A binder for this site has to cover an exposed stretch of strands and loops, where valines and aromatic rings lie among lysines, serines and other polar residues. The chemical problem is to bury the nonpolar surface without stranding the polar groups beside it. The target here was a C-type lysozyme inhibitor domain-containing protein from Psychrobacter. Every structure and binding effect described below was computed, not measured.

Target sequence: MKKLMAAAPVVLLLAACATNAPMTSTDQTTIMSCQDNGQVMAAYSANGQVANLNVTLPKVGINNKKLTLNQAVSGSGARYTNTTDPKMSYDWHTKADYGVMSVKMANGQKYSVNCKV

Starting minibinder, 93 residues: DELEKELRKKLELLWKKYSKDNGDDQVVFFDSMDIIKDFYRQNGIKDLSLDTFDEVRDFFRSRGSDDDDEYEYKIDPEPFIKYAIKLYKKELQ

Folding the sequences together gives this model.
């Protein structure tokens, strides 16, 4: 049974199953580096109507915030919004390996960062 | 100059490629990013920096309104083509 402990590091090569069942095995999670030391990790539903984000925006005090955004009208690329939080609304607009993560605060102030893979 | 003439011709062809579905000769922000990306690739630059991305986005923001449609604001070809040539020449430095 101690041999199974040694095999666990080799499972790291198989790692598709290690950290999270279906979601870490999916190639749908995109990690983007953003201005101001921000980060957006994005996973999209199969029909593209939902984006599940993990957002880090240090300048506005957001750290590993999990968000569910719904697809909005876009002339180019894919745009996702969430306006259900009265303190802050979120906008993720992405095309190919680029995106813009935007927030609008309750006082009307806007903050955005450019992101890329 | 001959370089600028060549660059303009490339950008005009790329503009036509990405504007053809709009019903007019205009593009929105993310179309312009496709144009810049292809233009740079045609000239040997495979990846755009966040600085370049930021400059193109600032170009669009300076021409749009303060509403929430900044990504749907359309621009005409000539101002952008002139800007893109300047941006590319700066990248060569």
């Amino acid at each position: 049974m101690k041999k199974l402990m040694a095999a666990a590091p080799v499972v790291l090569l198989l790692a598709a199953c290690a950290t999270n069942a279906p979601m870490t095995s999916t190639d749908q999670t995109t990690i983007m580096s953003c201005q101001d030391n921000g980060q957006v990790m994005a996973a999209y539903s199969a029909n593209g109507q939902v984006a599940n984000l993990n957002v880090t925006l240090p300048k506005v005090g957001i750290n590993n915030k999990k968000l569910t955004l719904n697809q909005a009208v876009s002339g180019s690329g894919a745009r996702y919004t969430n306006t259900t939080d009265p303190k802050m609304s979120y906008d993720w607009h992405t095309k190919a390996d680029y995106g813009v993560m935007s927030v609008k605060m309750a006082n009307g102030q806007k903050y955005s960062v450019n992101c890329k893979v | 100059d001959e370089l600028e003439k060549e660059l303009r011709k490339k950008l005009e062809l790329l503009w036509k490629k990405y504007s053809k579905d709009n019903g007019d000769d205009q593009v929105v922000f993310f179309d312009s990013m496709d144009i810049i990306k292809d233009f740079y690739r045609q000239n040997g630059i495979k990846d755009l920096s966040l600085d370049t991305f930021d400059e193109v986005r600032d170009f669009f923001r300076s021409r749009g309104s303060d509403d929430d449609d900044e990504y749907e604001y359309k621009i005409d070809p000539e101002p952008f083509i002139k800007y893109a040539i300047k941006l590319y020449k700066k990248e060569l430095q």

Each variant was compared with the parent sequence, meaning the best design at that point.

L50F+F53M, in the binder's third helix, was predicted to improve binding. Leu50 had rested against target Asn114, Cys115 and Lys116, and the larger Phe50 also reached target Cys34 and Gln35. Met53 kept only Asn114 from the target patch that Phe53 had covered, while binder Phe30 picked up target Val100. Wider strand coverage may have helped, but neither mutation was tested alone. Both entered the parent sequence.

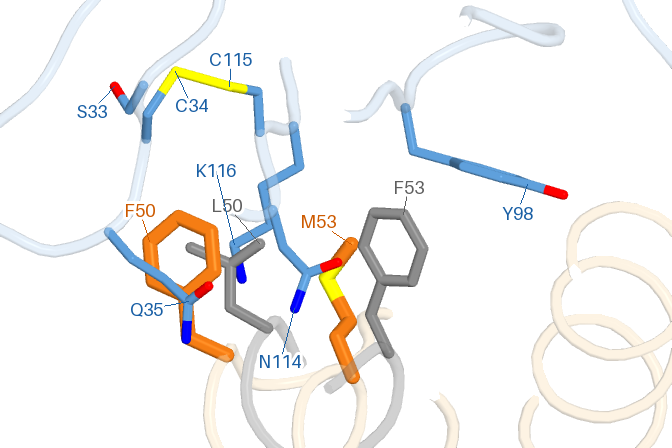
L50F+F53M, with old side chains in gray, new ones in orange, and target Ser33, Cys34, Gln35, Tyr98, Asn114, Cys115 and Lys116 in blue. The close-ups each come from a single predicted structure, whose polar contacts are dashed; the description keeps to bonds found in a majority of the models.

D31N+R57E, spanning the second and third helices, was predicted to impair binding. Asn31 preserved a hydrogen bond to target Ser76 but lost the salt bridge to target Lys95. Glu57 hydrogen-bonded to target Asn114, whereas Arg57 had bonded to target Ser112. Either charge change could have been responsible, and both were discarded.

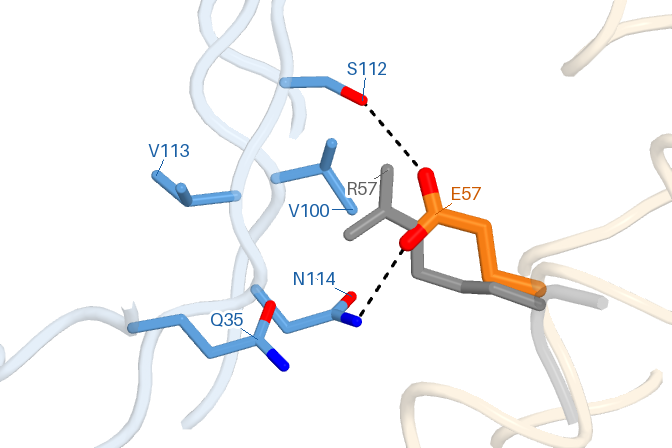
R57E with target Gln35, Val100, Ser112, Val113 and Asn114.

For D34L+E72L, the prediction was a large improvement in binding. In the second helix, Leu34 traded aspartate's polar bonds with target Lys95 and Tyr98 for packing against both. In a loop, Leu72 stayed against target Ser74 but gave up a hydrogen bond to the backbone of target Gly75. Binder Val28 also settled onto target Gly75 and Ser76, and binder Asp47 paired with target Lys116. Leucine plausibly suited the lysine's hydrocarbon stem and the tyrosine ring, though the credit belonged to the pair. Both were carried forward.

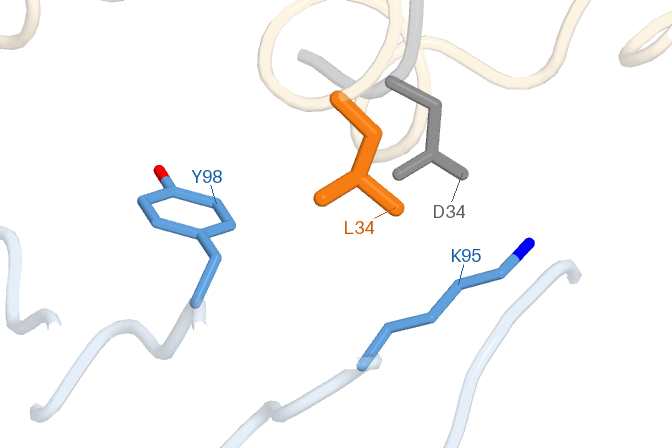
D34L beside target Lys95 and Tyr98.

The loop mutations S49N+Y71I were predicted to impair binding and were dropped. Binder residue 49 only grazed target Lys116 in either form. Tyr71 had lain against target Val73, Ser74 and Arg79, with a main-chain hydrogen bond to Gly75, whereas Ile71 touched target His93 instead. Losing hold of that target loop seemed the likelier cause.

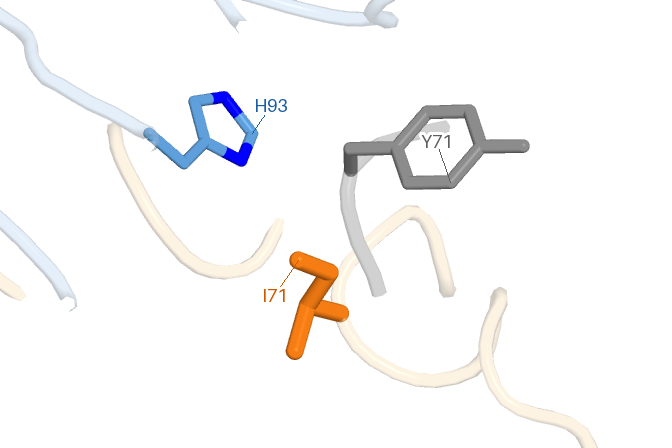
Y71I near target His93, with the old binder laid onto the new pose.

V28A+M53N was predicted to impair binding severely. In the parent sequence, Val28 had covered target Gly75 and Ser76, and Met53 by now lay against target Tyr98, Asn114 and Lys116. The variant yielded no reliable bound arrangement, so there were no new contacts to read. Both mutations removed nonpolar surface, a possible explanation, and neither was kept.

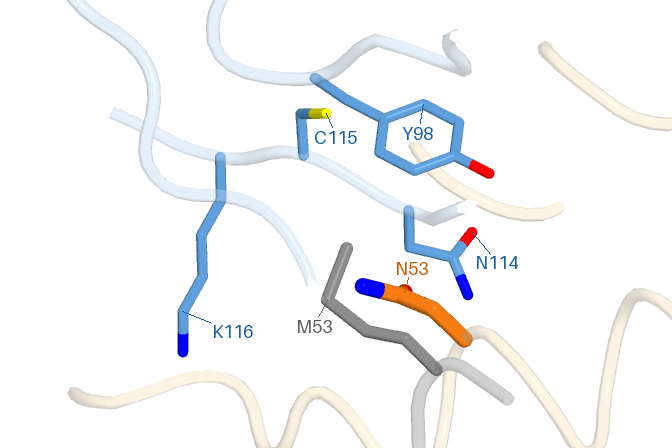
M53N with target Tyr98, Asn114, Cys115 and Lys116, the variant laid onto the earlier design's pose.

With M33F, in the second helix, predicted binding was impaired. Both side chains leaned on target Tyr98, and other binder residues even gained contacts there. However, binder Phe50, Met53 and Tyr71 lost touch with target Ser33, Lys116 and Ser74, respectively. The rigid ring may have shifted the wider interface, and Met33 stayed.

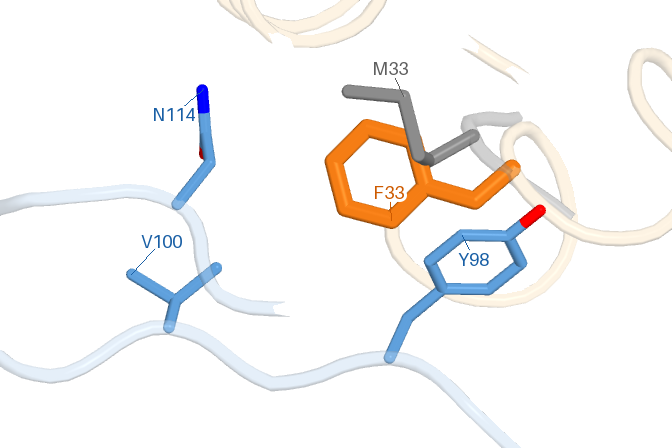
M33F alongside target Tyr98, Val100 and Asn114.

M53I+E70D was predicted to impair binding greatly and was set aside. Ile53 still met target Tyr98 and Asn114 but no longer reached Lys116, and binder Val28 came off target Gly75 and Ser76. Binder loop residue 70 had no persistent target contact before or after, so suspicion fell on the shorter, branched isoleucine.

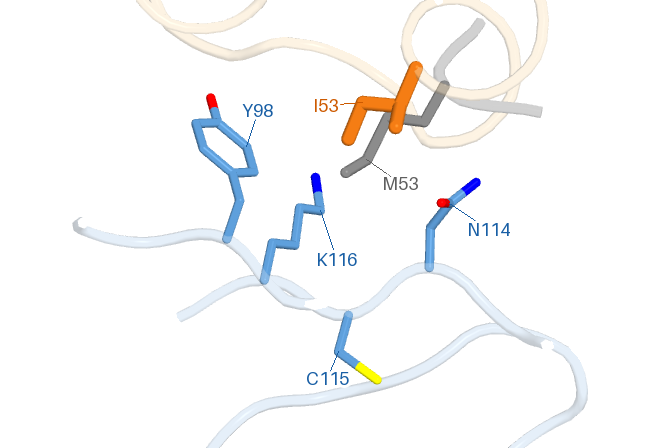
M53I facing target Tyr98, Asn114, Cys115 and Lys116.

L48Y, in the loop before the third helix, strongly impaired predicted binding. Leu48 had made a backbone hydrogen bond to target Lys116, whereas Tyr48 merely brushed target Tyr98 and Lys116. Binder Met53 also lost that lysine. The bulkier side chain may have displaced the loop's main chain, and leucine was retained.

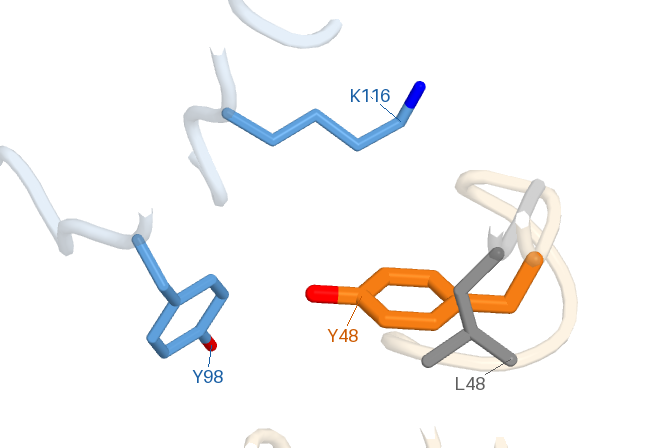
L48Y with target Tyr98 and Lys116.

R57N+Y71L was expected to impair binding. Arg57 had lain across target Val100 and hydrogen-bonded to target Ser112, while the shorter Asn57 bonded to target Asn114 instead. Leu71 kept no lasting contact where tyrosine had held the target loop. Either loss could have mattered, and the parent sequence stood.

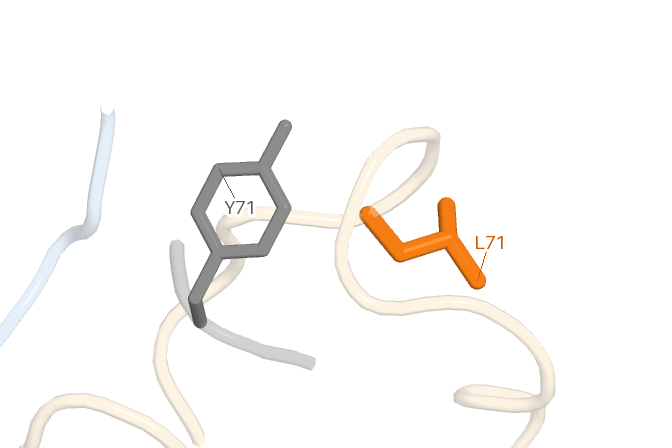
Y71L, with the old binder laid onto the new pose and no target residue close enough to draw.

E70D alone left predicted binding essentially unchanged and was not adopted. Neither acid engaged the target consistently. Since M53I+E70D had been made from the same parent sequence, this pointed to M53I as the source of that variant's large predicted loss.

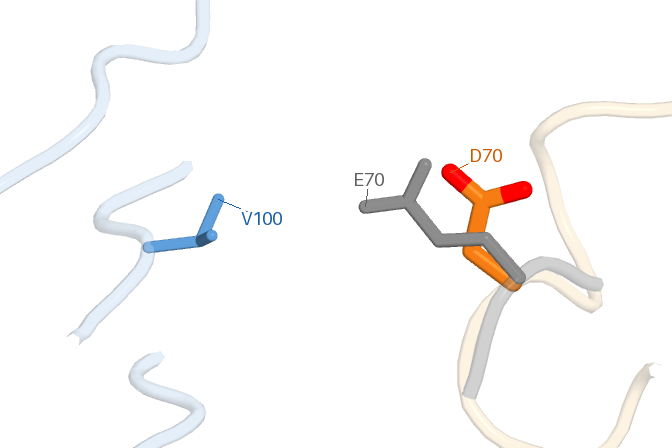
E70D with target Val100.

L72Y made no appreciable difference to predicted binding. Tyr72 kept leucine's contact with target Ser74 and added target Val73, a reminder that touching more of the target need not bring a benefit. Leu72 remained.

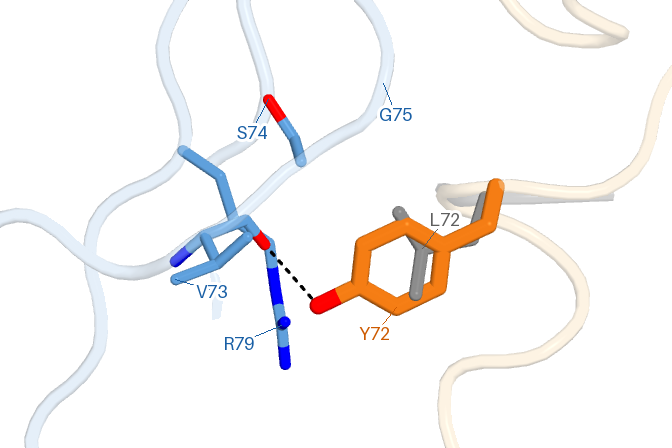
L72Y beside target Val73, Ser74, Gly75 and Arg79.

F30M, in the second helix, was predicted to improve binding. Like the phenylalanine, Met30 nestled against target His93, Thr94, Lys95 and Tyr98, although it gave up Val100. Among other shifts, binder Phe29 gained target Tyr98, binder Leu34 moved from that tyrosine to target Ala96, and binder Phe50 regained target Cys115. A flexible nonpolar chain may have let its neighbors settle more comfortably. F30M joined the parent sequence.

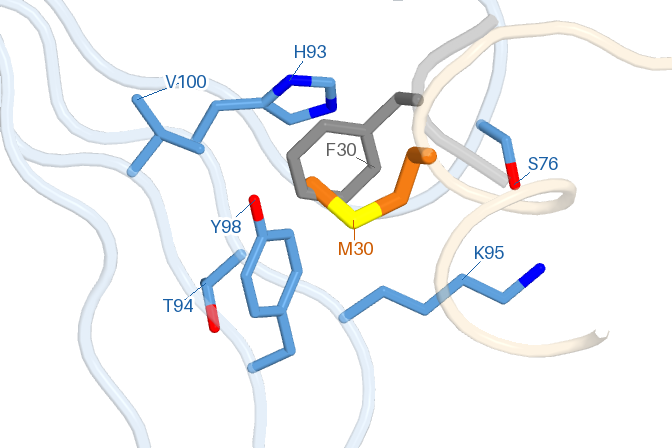
F30M among target Ser76, His93, Thr94, Lys95, Tyr98 and Val100.

Farther along that helix, R41K had little effect on predicted binding and was not kept. The swap preserved the positive charge, and neither side chain held a stable contact with the target.

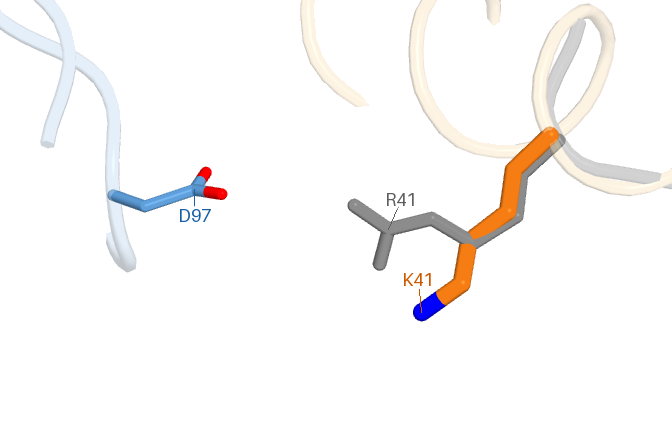
R41K with target Asp97.

D31H was predicted to impair binding sharply. His31 still hydrogen-bonded to target Ser76, but the salt bridge from this position to target Lys95 disappeared, as did the one between binder Asp47 and target Lys116. Binder Asp21 paired with Lys95 instead, apparently without compensating. Together with the earlier variant containing D31N, this suggested that the charge of Asp31 mattered, and it stayed.

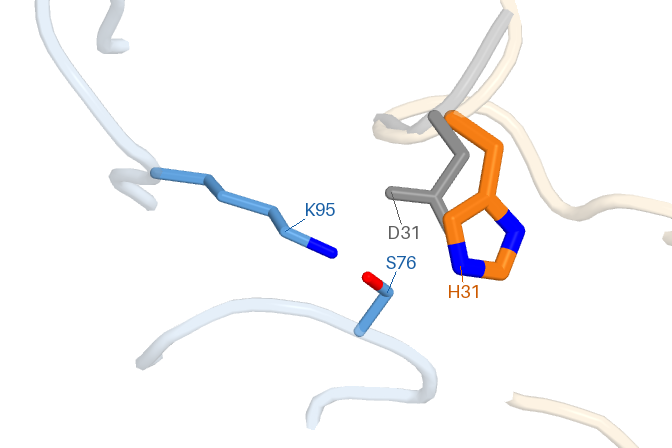
D31H beside target Ser76 and Lys95.

The charge reversal R41E was predicted to leave binding about the same. Glutamate, like arginine and lysine before it, found no regular partner on the target, so this position appeared indifferent to the sign of its charge. The parent sequence kept Arg41.

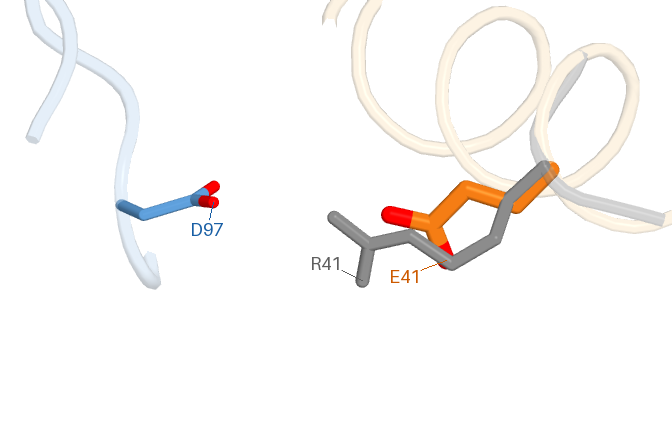
R41E with target Asp97.

For L48F, the computed outcome was a large impairment of binding. Phe48 preserved the backbone hydrogen bond to target Lys116, so the local contacts did not explain the result. Farther off, binder Phe29 left target Tyr98, binder Asp67 left target Lys110, and binder Tyr71 lost its main-chain bond to target Gly75. Both aromatic replacements may therefore have disturbed how the whole binder sat. Leu48 was kept.

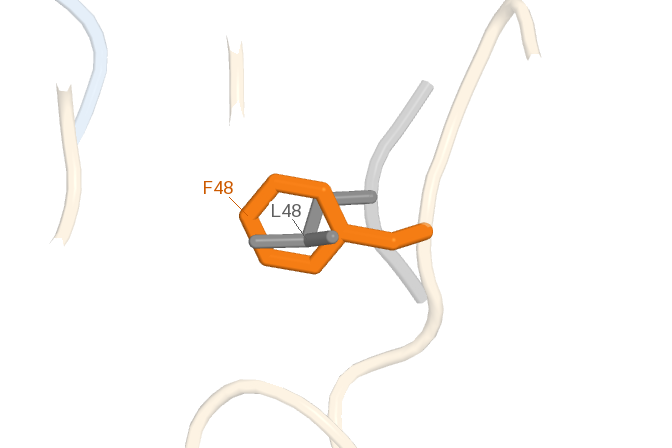
L48F, with no target residue near enough to draw.

F29L+M30H was predicted to impair binding. Leu29 only skimmed target Tyr98, on which Phe29 had rested. His30 kept methionine's packing partners and added a hydrogen bond to the backbone of target His93, while binder Asp68 lost a salt bridge to target Lys110. The missing phenyl ring or the cost of burying a polar histidine could have outweighed the new bond. Neither mutation was carried forward.

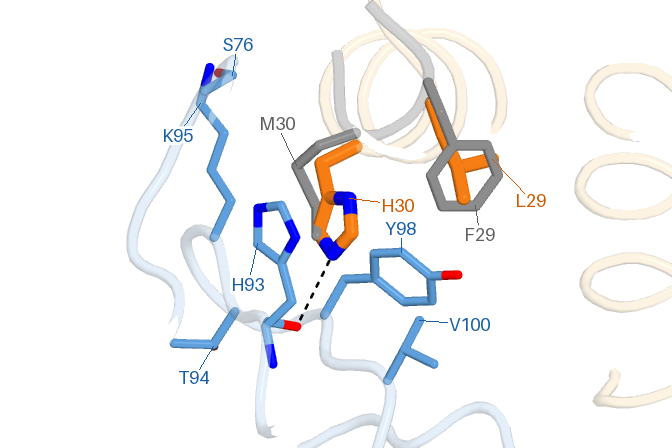
F29L+M30H with target Ser76, His93, Thr94, Lys95, Tyr98 and Val100.

The best design overall was thus F30M+D34L+L50F+F53M+E72L. It had a confidently modelled interface and was predicted to bind far better than the starting design.

Final sequence: DELEKELRKKLELLWKKYSKDNGDDQVVFMDSMLIIKDFYRQNGIKDLSFDTMDEVRDFFRSRGSDDDDEYLYKIDPEPFIKYAIKLYKKELQ

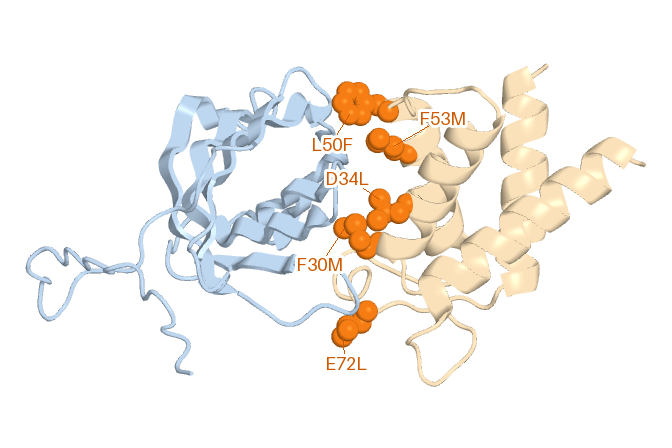
The final complex, with the target pale blue, the binder pale orange and side chains that differ from the start as orange spheres.

For this target, the predictions favored a nonpolar binder face around target Lys95 and Tyr98, built from Phe29, flexible methionines at 30, 33 and 53, and Leu34. Binder Phe50 extended it toward target Cys34 and Cys115, while binder Val28, Tyr71 and either leucine or tyrosine at 72 held the target loop from Val73 to Ser76. The favored polar contacts joined binder Asp31 to target Lys95, binder Arg57 to target Ser112, and the backbone of binder Leu48 to target Lys116. The preferences at binder positions 28, 29, 34, 50, 57 and 71 rested only on paired mutations and were less certain.

On the binder, the predictions argued against removing the charge at 31, placing aromatic rings at 33 or 48, using isoleucine or probably asparagine at 53, and replacing Tyr71 with an aliphatic residue. Positions 41 and 70 tolerated the mutations tried but offered no predicted gain.